Side-chain replacements in an antibody Fv modelled against a Massilia cold-shock protein

The binder, an antibody Fv, covered a surface of the Massilia cold-shock protein formed by several strands and their neighbouring loops, where hydrophobic side chains lay among charged ones. All structures, and all verdicts on whether binding rose, fell or held, came from computation rather than measurement.

Target sequence: MSAKKAILSRITPDGLGYLVDKRSHEIFHFTFDKIPNYRGESTEQLGLVKGDDVSYESDDDGQVTKVIIPIRSSKKMFAW

Starting design: VH: QVQLVQSGAEVKKPGSSVKVSCKASGYTFTRYYINWVRQAPGQGLEWMGRVYSKDGGTDYAEKFKKRVTITADKSTSTAYMELSSLRSEDTAVYYCARSSRSGFNFLYWGQGTLVTVSS VL: EIVLTQSPDFQSVTPKEKVTITCSANSAIYDVYWYQQKPDQSPKLWVHGSLLPGSGVPSRFSGSGSGTDFTLTINSLEAEDAATYYCHHGETTPPTFGGGTKVEIK

Binder residues are marked HC (heavy chain) or LC (light chain), and unmarked residues belong to the target. Numbering runs sequentially along each chain.

1. The first trial combined HC S102A and HC G103E in CDR-H3. The serine had packed against I27, F28 and H29 and hydrogen-bonded to H29, while the glycine had no lasting contact. Predicted binding was stronger than that of the starting design, and both replacements were kept. The alanine gave up the hydrogen bonds but extended the packing to Y18, and the glutamate lay against I27 and formed a salt bridge with R10. Either the nonpolar fit or the charge pairing could have contributed.

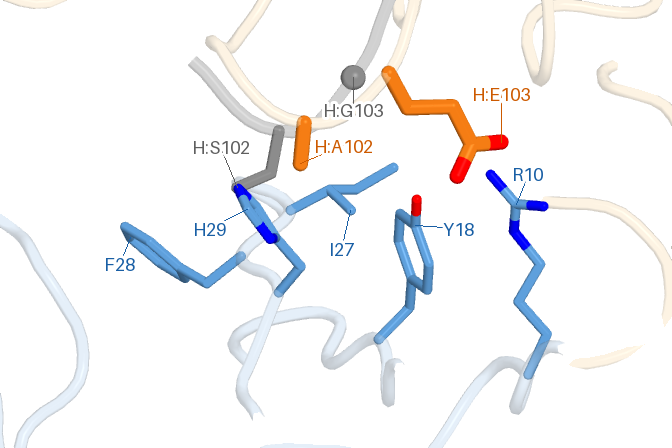
HC S102A and HC G103E beside R10, Y18, I27, F28 and H29, with old side chains gray, new ones orange and target residues blue. These views use one predicted model apiece and draw its polar contacts as dashes; the text counts only contacts that most of the models share.

2. LC P53L replaced a CDR-L2 proline that only grazed H25. It likely made the Fv a tighter binder than the best design so far, and was carried forward. The leucine also only grazed H25, so the contacts did not explain the gain.

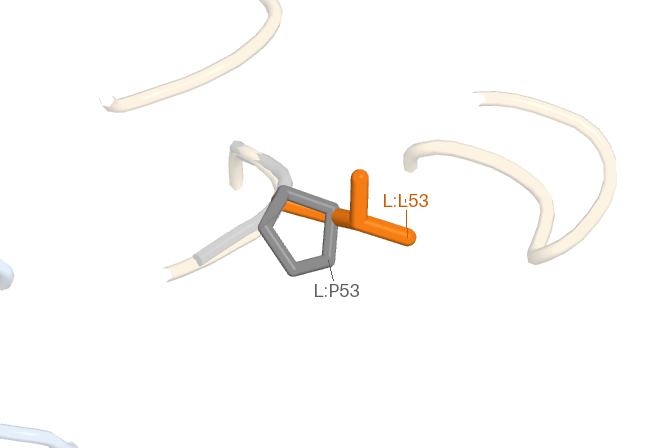
LC P53L, with no target residue near enough to be drawn.

3. HC R31N was paired with HC R101I. In CDR-H1, HC R31 had hydrogen-bonded to the D60 backbone and packed against D61, while HC R101 had a salt bridge with D61 and hydrogen bonds to the D61 and G62 backbone. Judged against the best design so far, the pair conferred diminished predicted binding and was dropped. The asparagine preserved its predecessor's contacts, whereas the isoleucine merely brushed Q63. Lost polar contacts with this acidic loop were a plausible cause, although neither replacement was tested alone.

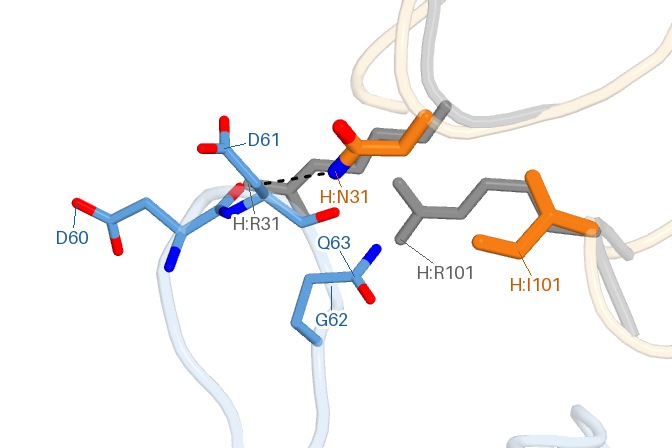
HC R31N and HC R101I beside D60, D61, G62 and Q63.

4. HC R31N, at the D60 and D61 contact, was next combined with HC S100T, whose serine had hydrogen-bonded to the I27 backbone. With both in place, the complex was expected to be far less stable, and they were discarded. Both new residues kept the old contacts, and the threonine added packing on E26 and F28. However, HC R101 lost its salt bridge with D61 and LC H48 its hydrogen bond to H25, suggesting that the extra methyl group may have shifted a closely fitted loop.

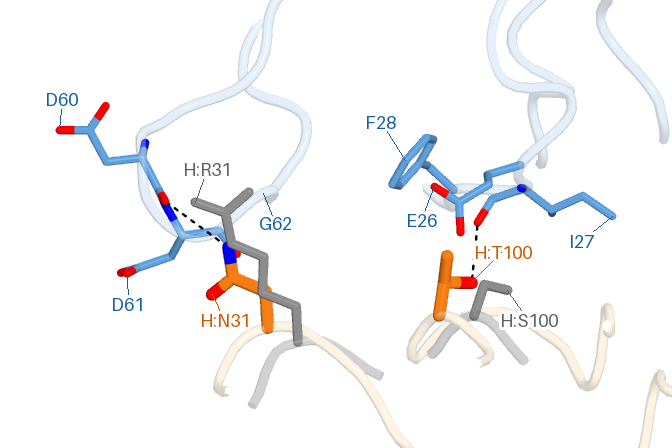
HC R31N and HC S100T beside E26, I27, F28, D60 and D61.

5. HC A102Y and HC E103G altered the alanine resting on Y18, I27, F28 and H29 and the glutamate paired with R10. The predicted outcome was a large loss of affinity, so neither was retained. The tyrosine hydrogen-bonded to Q63 but no longer packed on Y18 or I27, the glycine could not pair with R10, and HC R101 lost its bonds to D61. An oversized ring and a missing charge may both have counted.

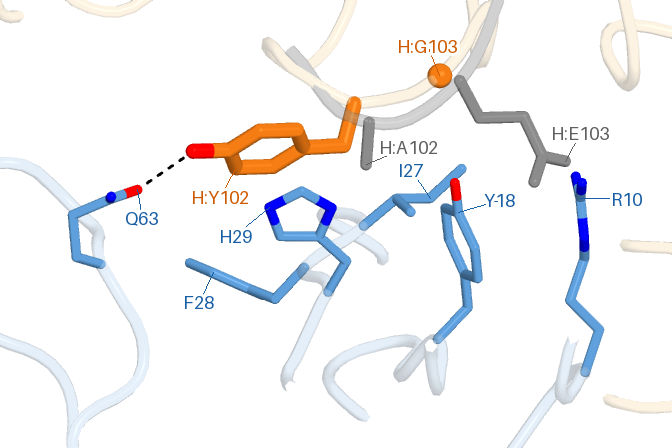
HC A102Y and HC E103G beside R10, Y18, I27, F28, H29 and Q63.

6. HC R31H changed the contact with D60 and D61, and LC Y33D changed a CDR-L1 tyrosine that packed on I27. The model indicated a greatly weakened interface, and the pair was set aside. No reliable binding geometry emerged, so new contacts could not be assigned. A carboxylate would be a poor neighbour for hydrophobic I27, but this explanation remained conjecture.

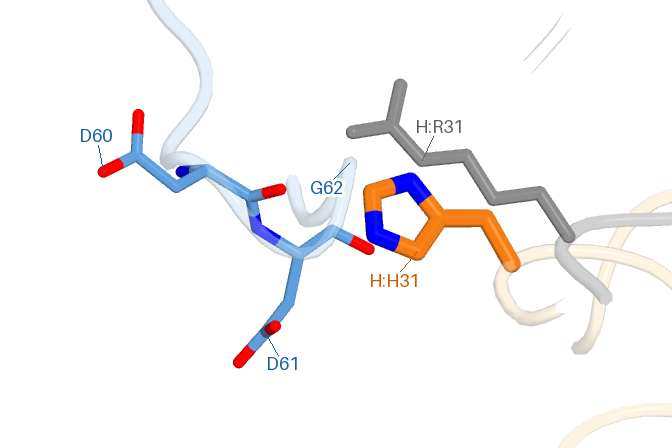
HC R31H beside D60, D61 and G62.

7. HC R31N, again facing D60 and D61, was joined by HC N105L, where the CDR-H3 asparagine had packed on I27. This variant's computed binding was stronger than that of the best design so far, and both replacements were adopted. Each position kept its contacts. Elsewhere, LC E91 gained a salt bridge with R10 and HC S100 packed on E26, while the HC R101 salt bridge and hydrogen bonds to K50 and H25 disappeared. Leucine plausibly suited I27 better than a polar amide did, though its contribution was not isolated.

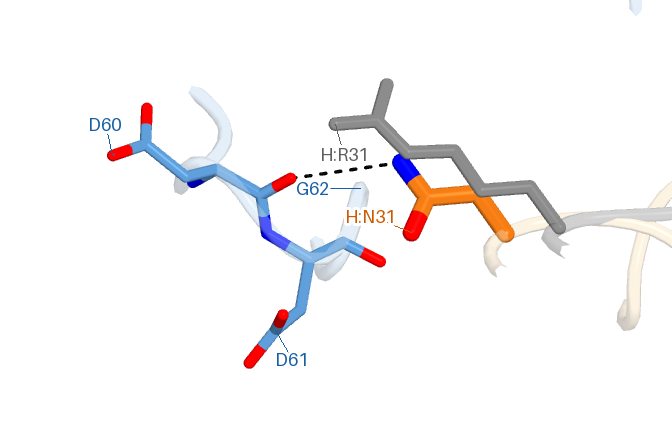
HC R31N beside D60, D61 and G62.

8. LC G54L placed a side chain on a CDR-L2 glycine that scarcely reached H25. It likely made the Fv a looser binder and was not kept. The leucine packed on H25, but the framework residue LC H48 ceased to do so. One contact seemed to have displaced another, perhaps with a further cost from losing glycine's backbone flexibility.

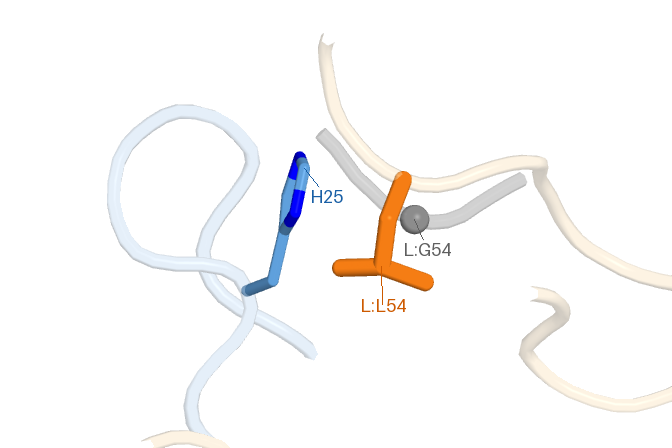
LC G54L beside H25.

9. LC Y30N replaced a CDR-L1 tyrosine that packed on R10. Relative to the best design so far, it conferred improved predicted binding and was carried forward. The asparagine hydrogen-bonded to the S9 backbone, packed on R10 and K50, and bonded to K50 through its own backbone. Nearby, HC E103 gained packing on Y18, and LC E91 exchanged its R10 salt bridge for packing. The small amide probably fitted this polar edge more closely than the ring had.

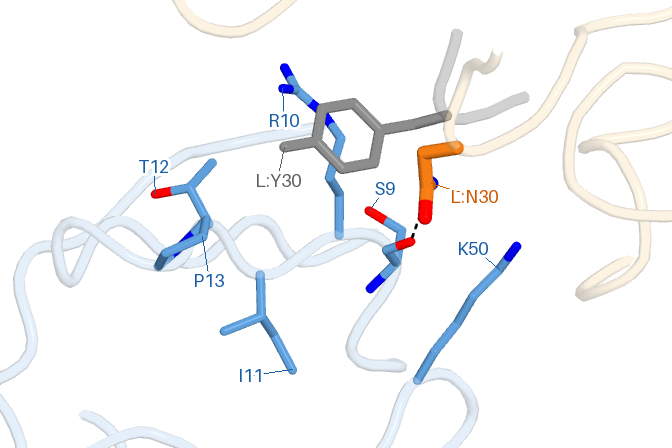
LC Y30N beside S9, R10, I11 and K50.

10. LC L52W enlarged a CDR-L2 leucine lying against I7 and H25. The complex was expected to be about as stable as before, and the leucine stayed. Tryptophan kept both contacts and added a hydrogen bond to H25, while LC H48 lost its packing there. The gain and the loss may have cancelled.

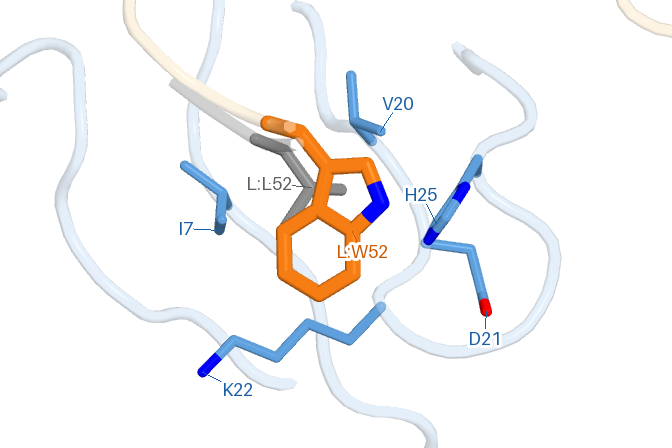
LC L52W beside I7, V20 and H25.

11. HC L105F substituted an aromatic ring for the leucine that by then packed on E26 and I27. A large loss of affinity was predicted, and the replacement was rejected. Phenylalanine touched the same residues, but LC H48 moved from H25 to I27, LC Y33 also met I27, and HC L107 and LC E91 lost packing on E26 and R10, respectively. The ring was probably too bulky to fit without rearranging its neighbours.

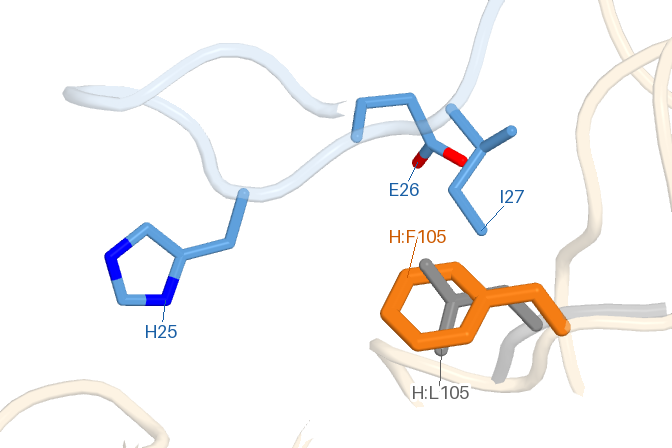
HC L105F beside H25, E26 and I27.

12. LC L51H changed the CDR-L2 leucine that packed against I7, S9 and K50. In the model it weakened the interface severely, and it was discarded. Histidine still reached S9 and K50, and LC N30 gained a hydrogen bond to K50, but the contact with I7 was gone. A flat, polar ring seemed a poor substitute for an aliphatic side chain here.

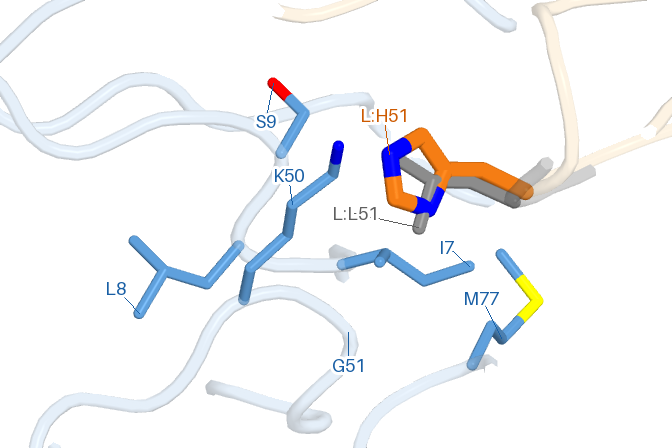
LC L51H beside I7, S9 and K50.

13. HC S100G and LC L51V shortened two side chains: the serine that packed on E26 and bonded to the I27 backbone, and the leucine spanning I7, S9 and K50. Computed binding was weaker than that of the best design so far, which remained unchanged. Glycine made no persistent contact and valine reached only K50. HC N31 also let go of D60 and D61, and HC Y32 of E26. Both new residues appeared too short, although their effects could not be separated.

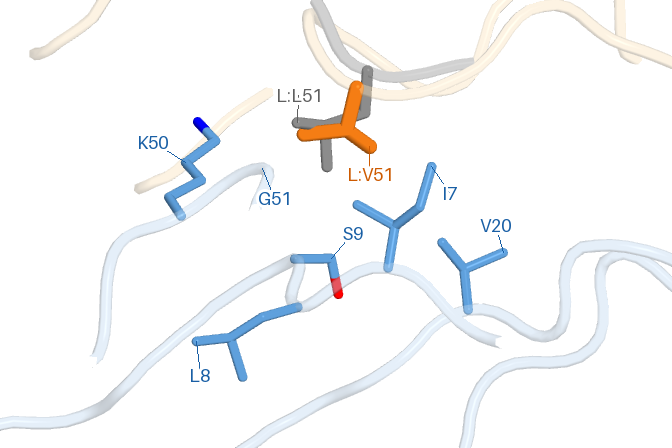
LC L51V beside I7, S9 and K50.

14. HC L107Y replaced a CDR-H3 leucine that rested on H25 and E26. It likely made the Fv a much looser binder and was dropped. Tyrosine packed only on H25, and HC S100 also lost its contact with E26. The larger ring may have disturbed the close fit around that glutamate.

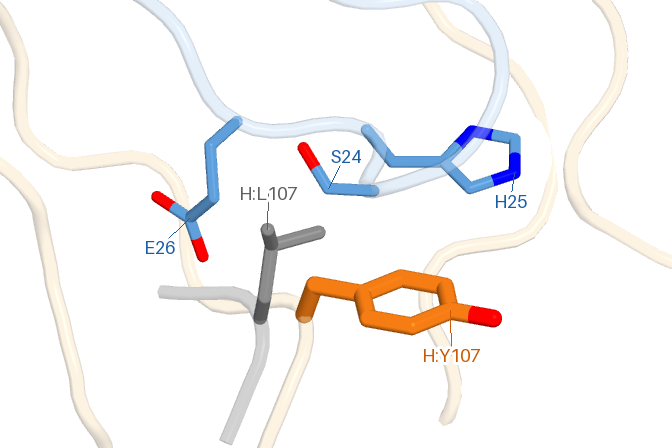
HC L107Y beside S24, H25 and E26.

15. HC R101D reversed the charge of an arginine that by this stage made only glancing contact with H29 and Q63. It conferred no appreciable change in predicted binding, and the arginine was retained. Aspartate hydrogen-bonded to both residues and packed on H29, possibly just offsetting the cost of shedding its bound water. With the D61 salt bridge already gone, the arginine apparently had little to lose.

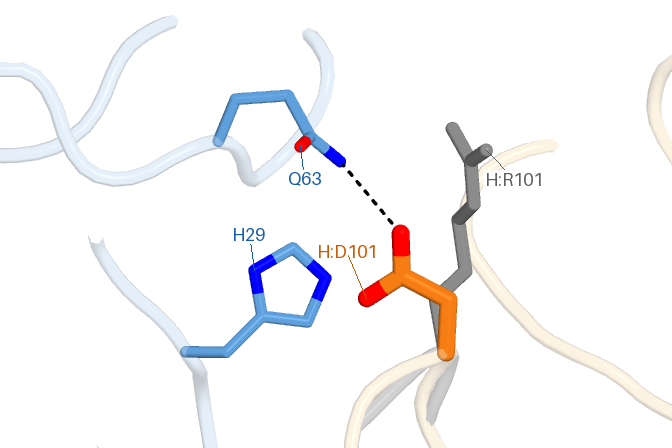
HC R101D beside H29 and Q63.

16. HC S100G and HC L105F together altered two residues that both contacted E26 and I27. The resulting complex was expected to be far less stable, and the pair was not adopted. Glycine again lacked a lasting contact, phenylalanine packed on H25 and I27, and HC Y32 and HC L107 both lost E26. HC N31 also lost its bond to D60. Removing the serine evidently did not rescue the ring, which had fared poorly alone.

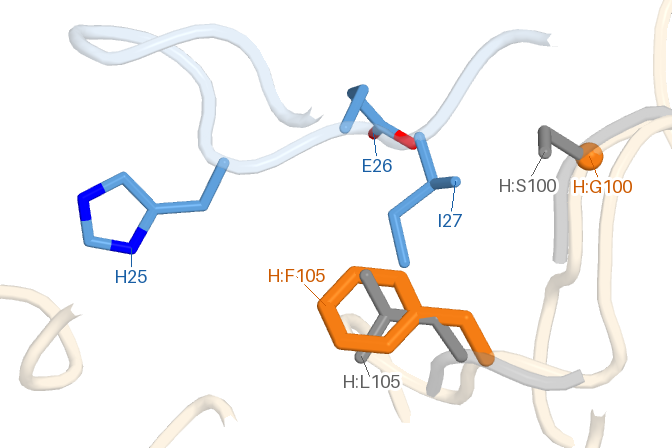
HC L105F and HC S100G beside H25, E26 and I27.

17. HC S100L enlarged the serine at E26 and I27, while LC L51S shrank the leucine at I7, S9 and K50. The prediction was a large loss of affinity, and neither replacement was kept. The complex could not be modelled with confidence. Crowding at the first site and lost hydrophobic packing at the second would fit the earlier trials, but no contacts were available to support either idea.

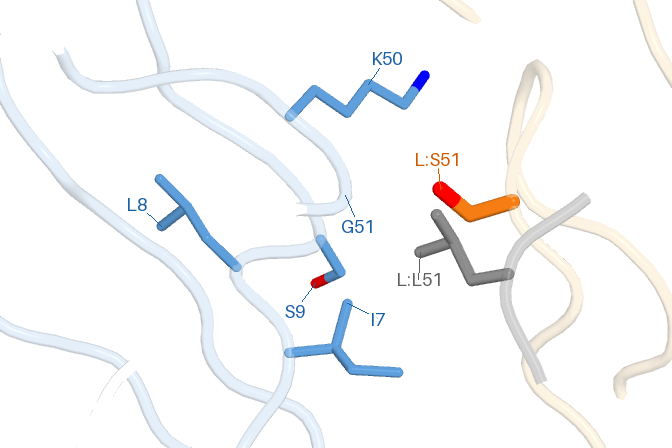
LC L51S beside I7, S9 and K50.

The best design overall came from trial 9 and carried HC R31N, HC S102A, HC G103E, HC N105L, LC Y30N and LC P53L. Its predicted binding was far better than that of the starting design, and its interface was modelled with confidence.

Final design: VH: QVQLVQSGAEVKKPGSSVKVSCKASGYTFTNYYINWVRQAPGQGLEWMGRVYSKDGGTDYAEKFKKRVTITADKSTSTAYMELSSLRSEDTAVYYCARSSRAEFLFLYWGQGTLVTVSS VL: EIVLTQSPDFQSVTPKEKVTITCSANSAINDVYWYQQKPDQSPKLWVHGSLLLGSGVPSRFSGSGSGTDFTLTINSLEAEDAATYYCHHGETTPPTFGGGTKVEIK

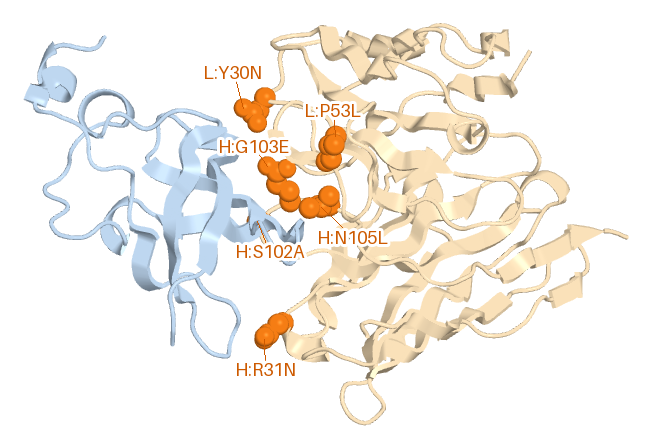
The whole final complex, with the target pale blue, the binder pale orange and the side chains that differ from the start shown as orange spheres.

The predictions favored a binder that fitted CDR-H3 closely along the strand from H25 to H29, with serine at HC 100 to bond to the I27 backbone, a small residue at HC 102, and leucines at HC 105 and HC 107. Around this core they favored complementary charges, with HC E103 facing R10, HC R98 facing E26 and LC D31 facing K50, although none was tested alone. On the light chain, they preferred a small amide at LC 30 beside S9, R10 and K50, leucine at LC 51 to reach I7, and leucine at LC 53 for reasons that remained unclear. Asparagine sufficed at HC 31 beside D60 and D61, while LC 52 tolerated tryptophan and HC 101 tolerated aspartate. The changes to avoid, on these predictions, were aromatic rings at HC 105, HC 107 and probably HC 102, leucine in place of LC G54, and the departures from HC S100 and LC L51, all of which appeared only in variants with weaker computed binding.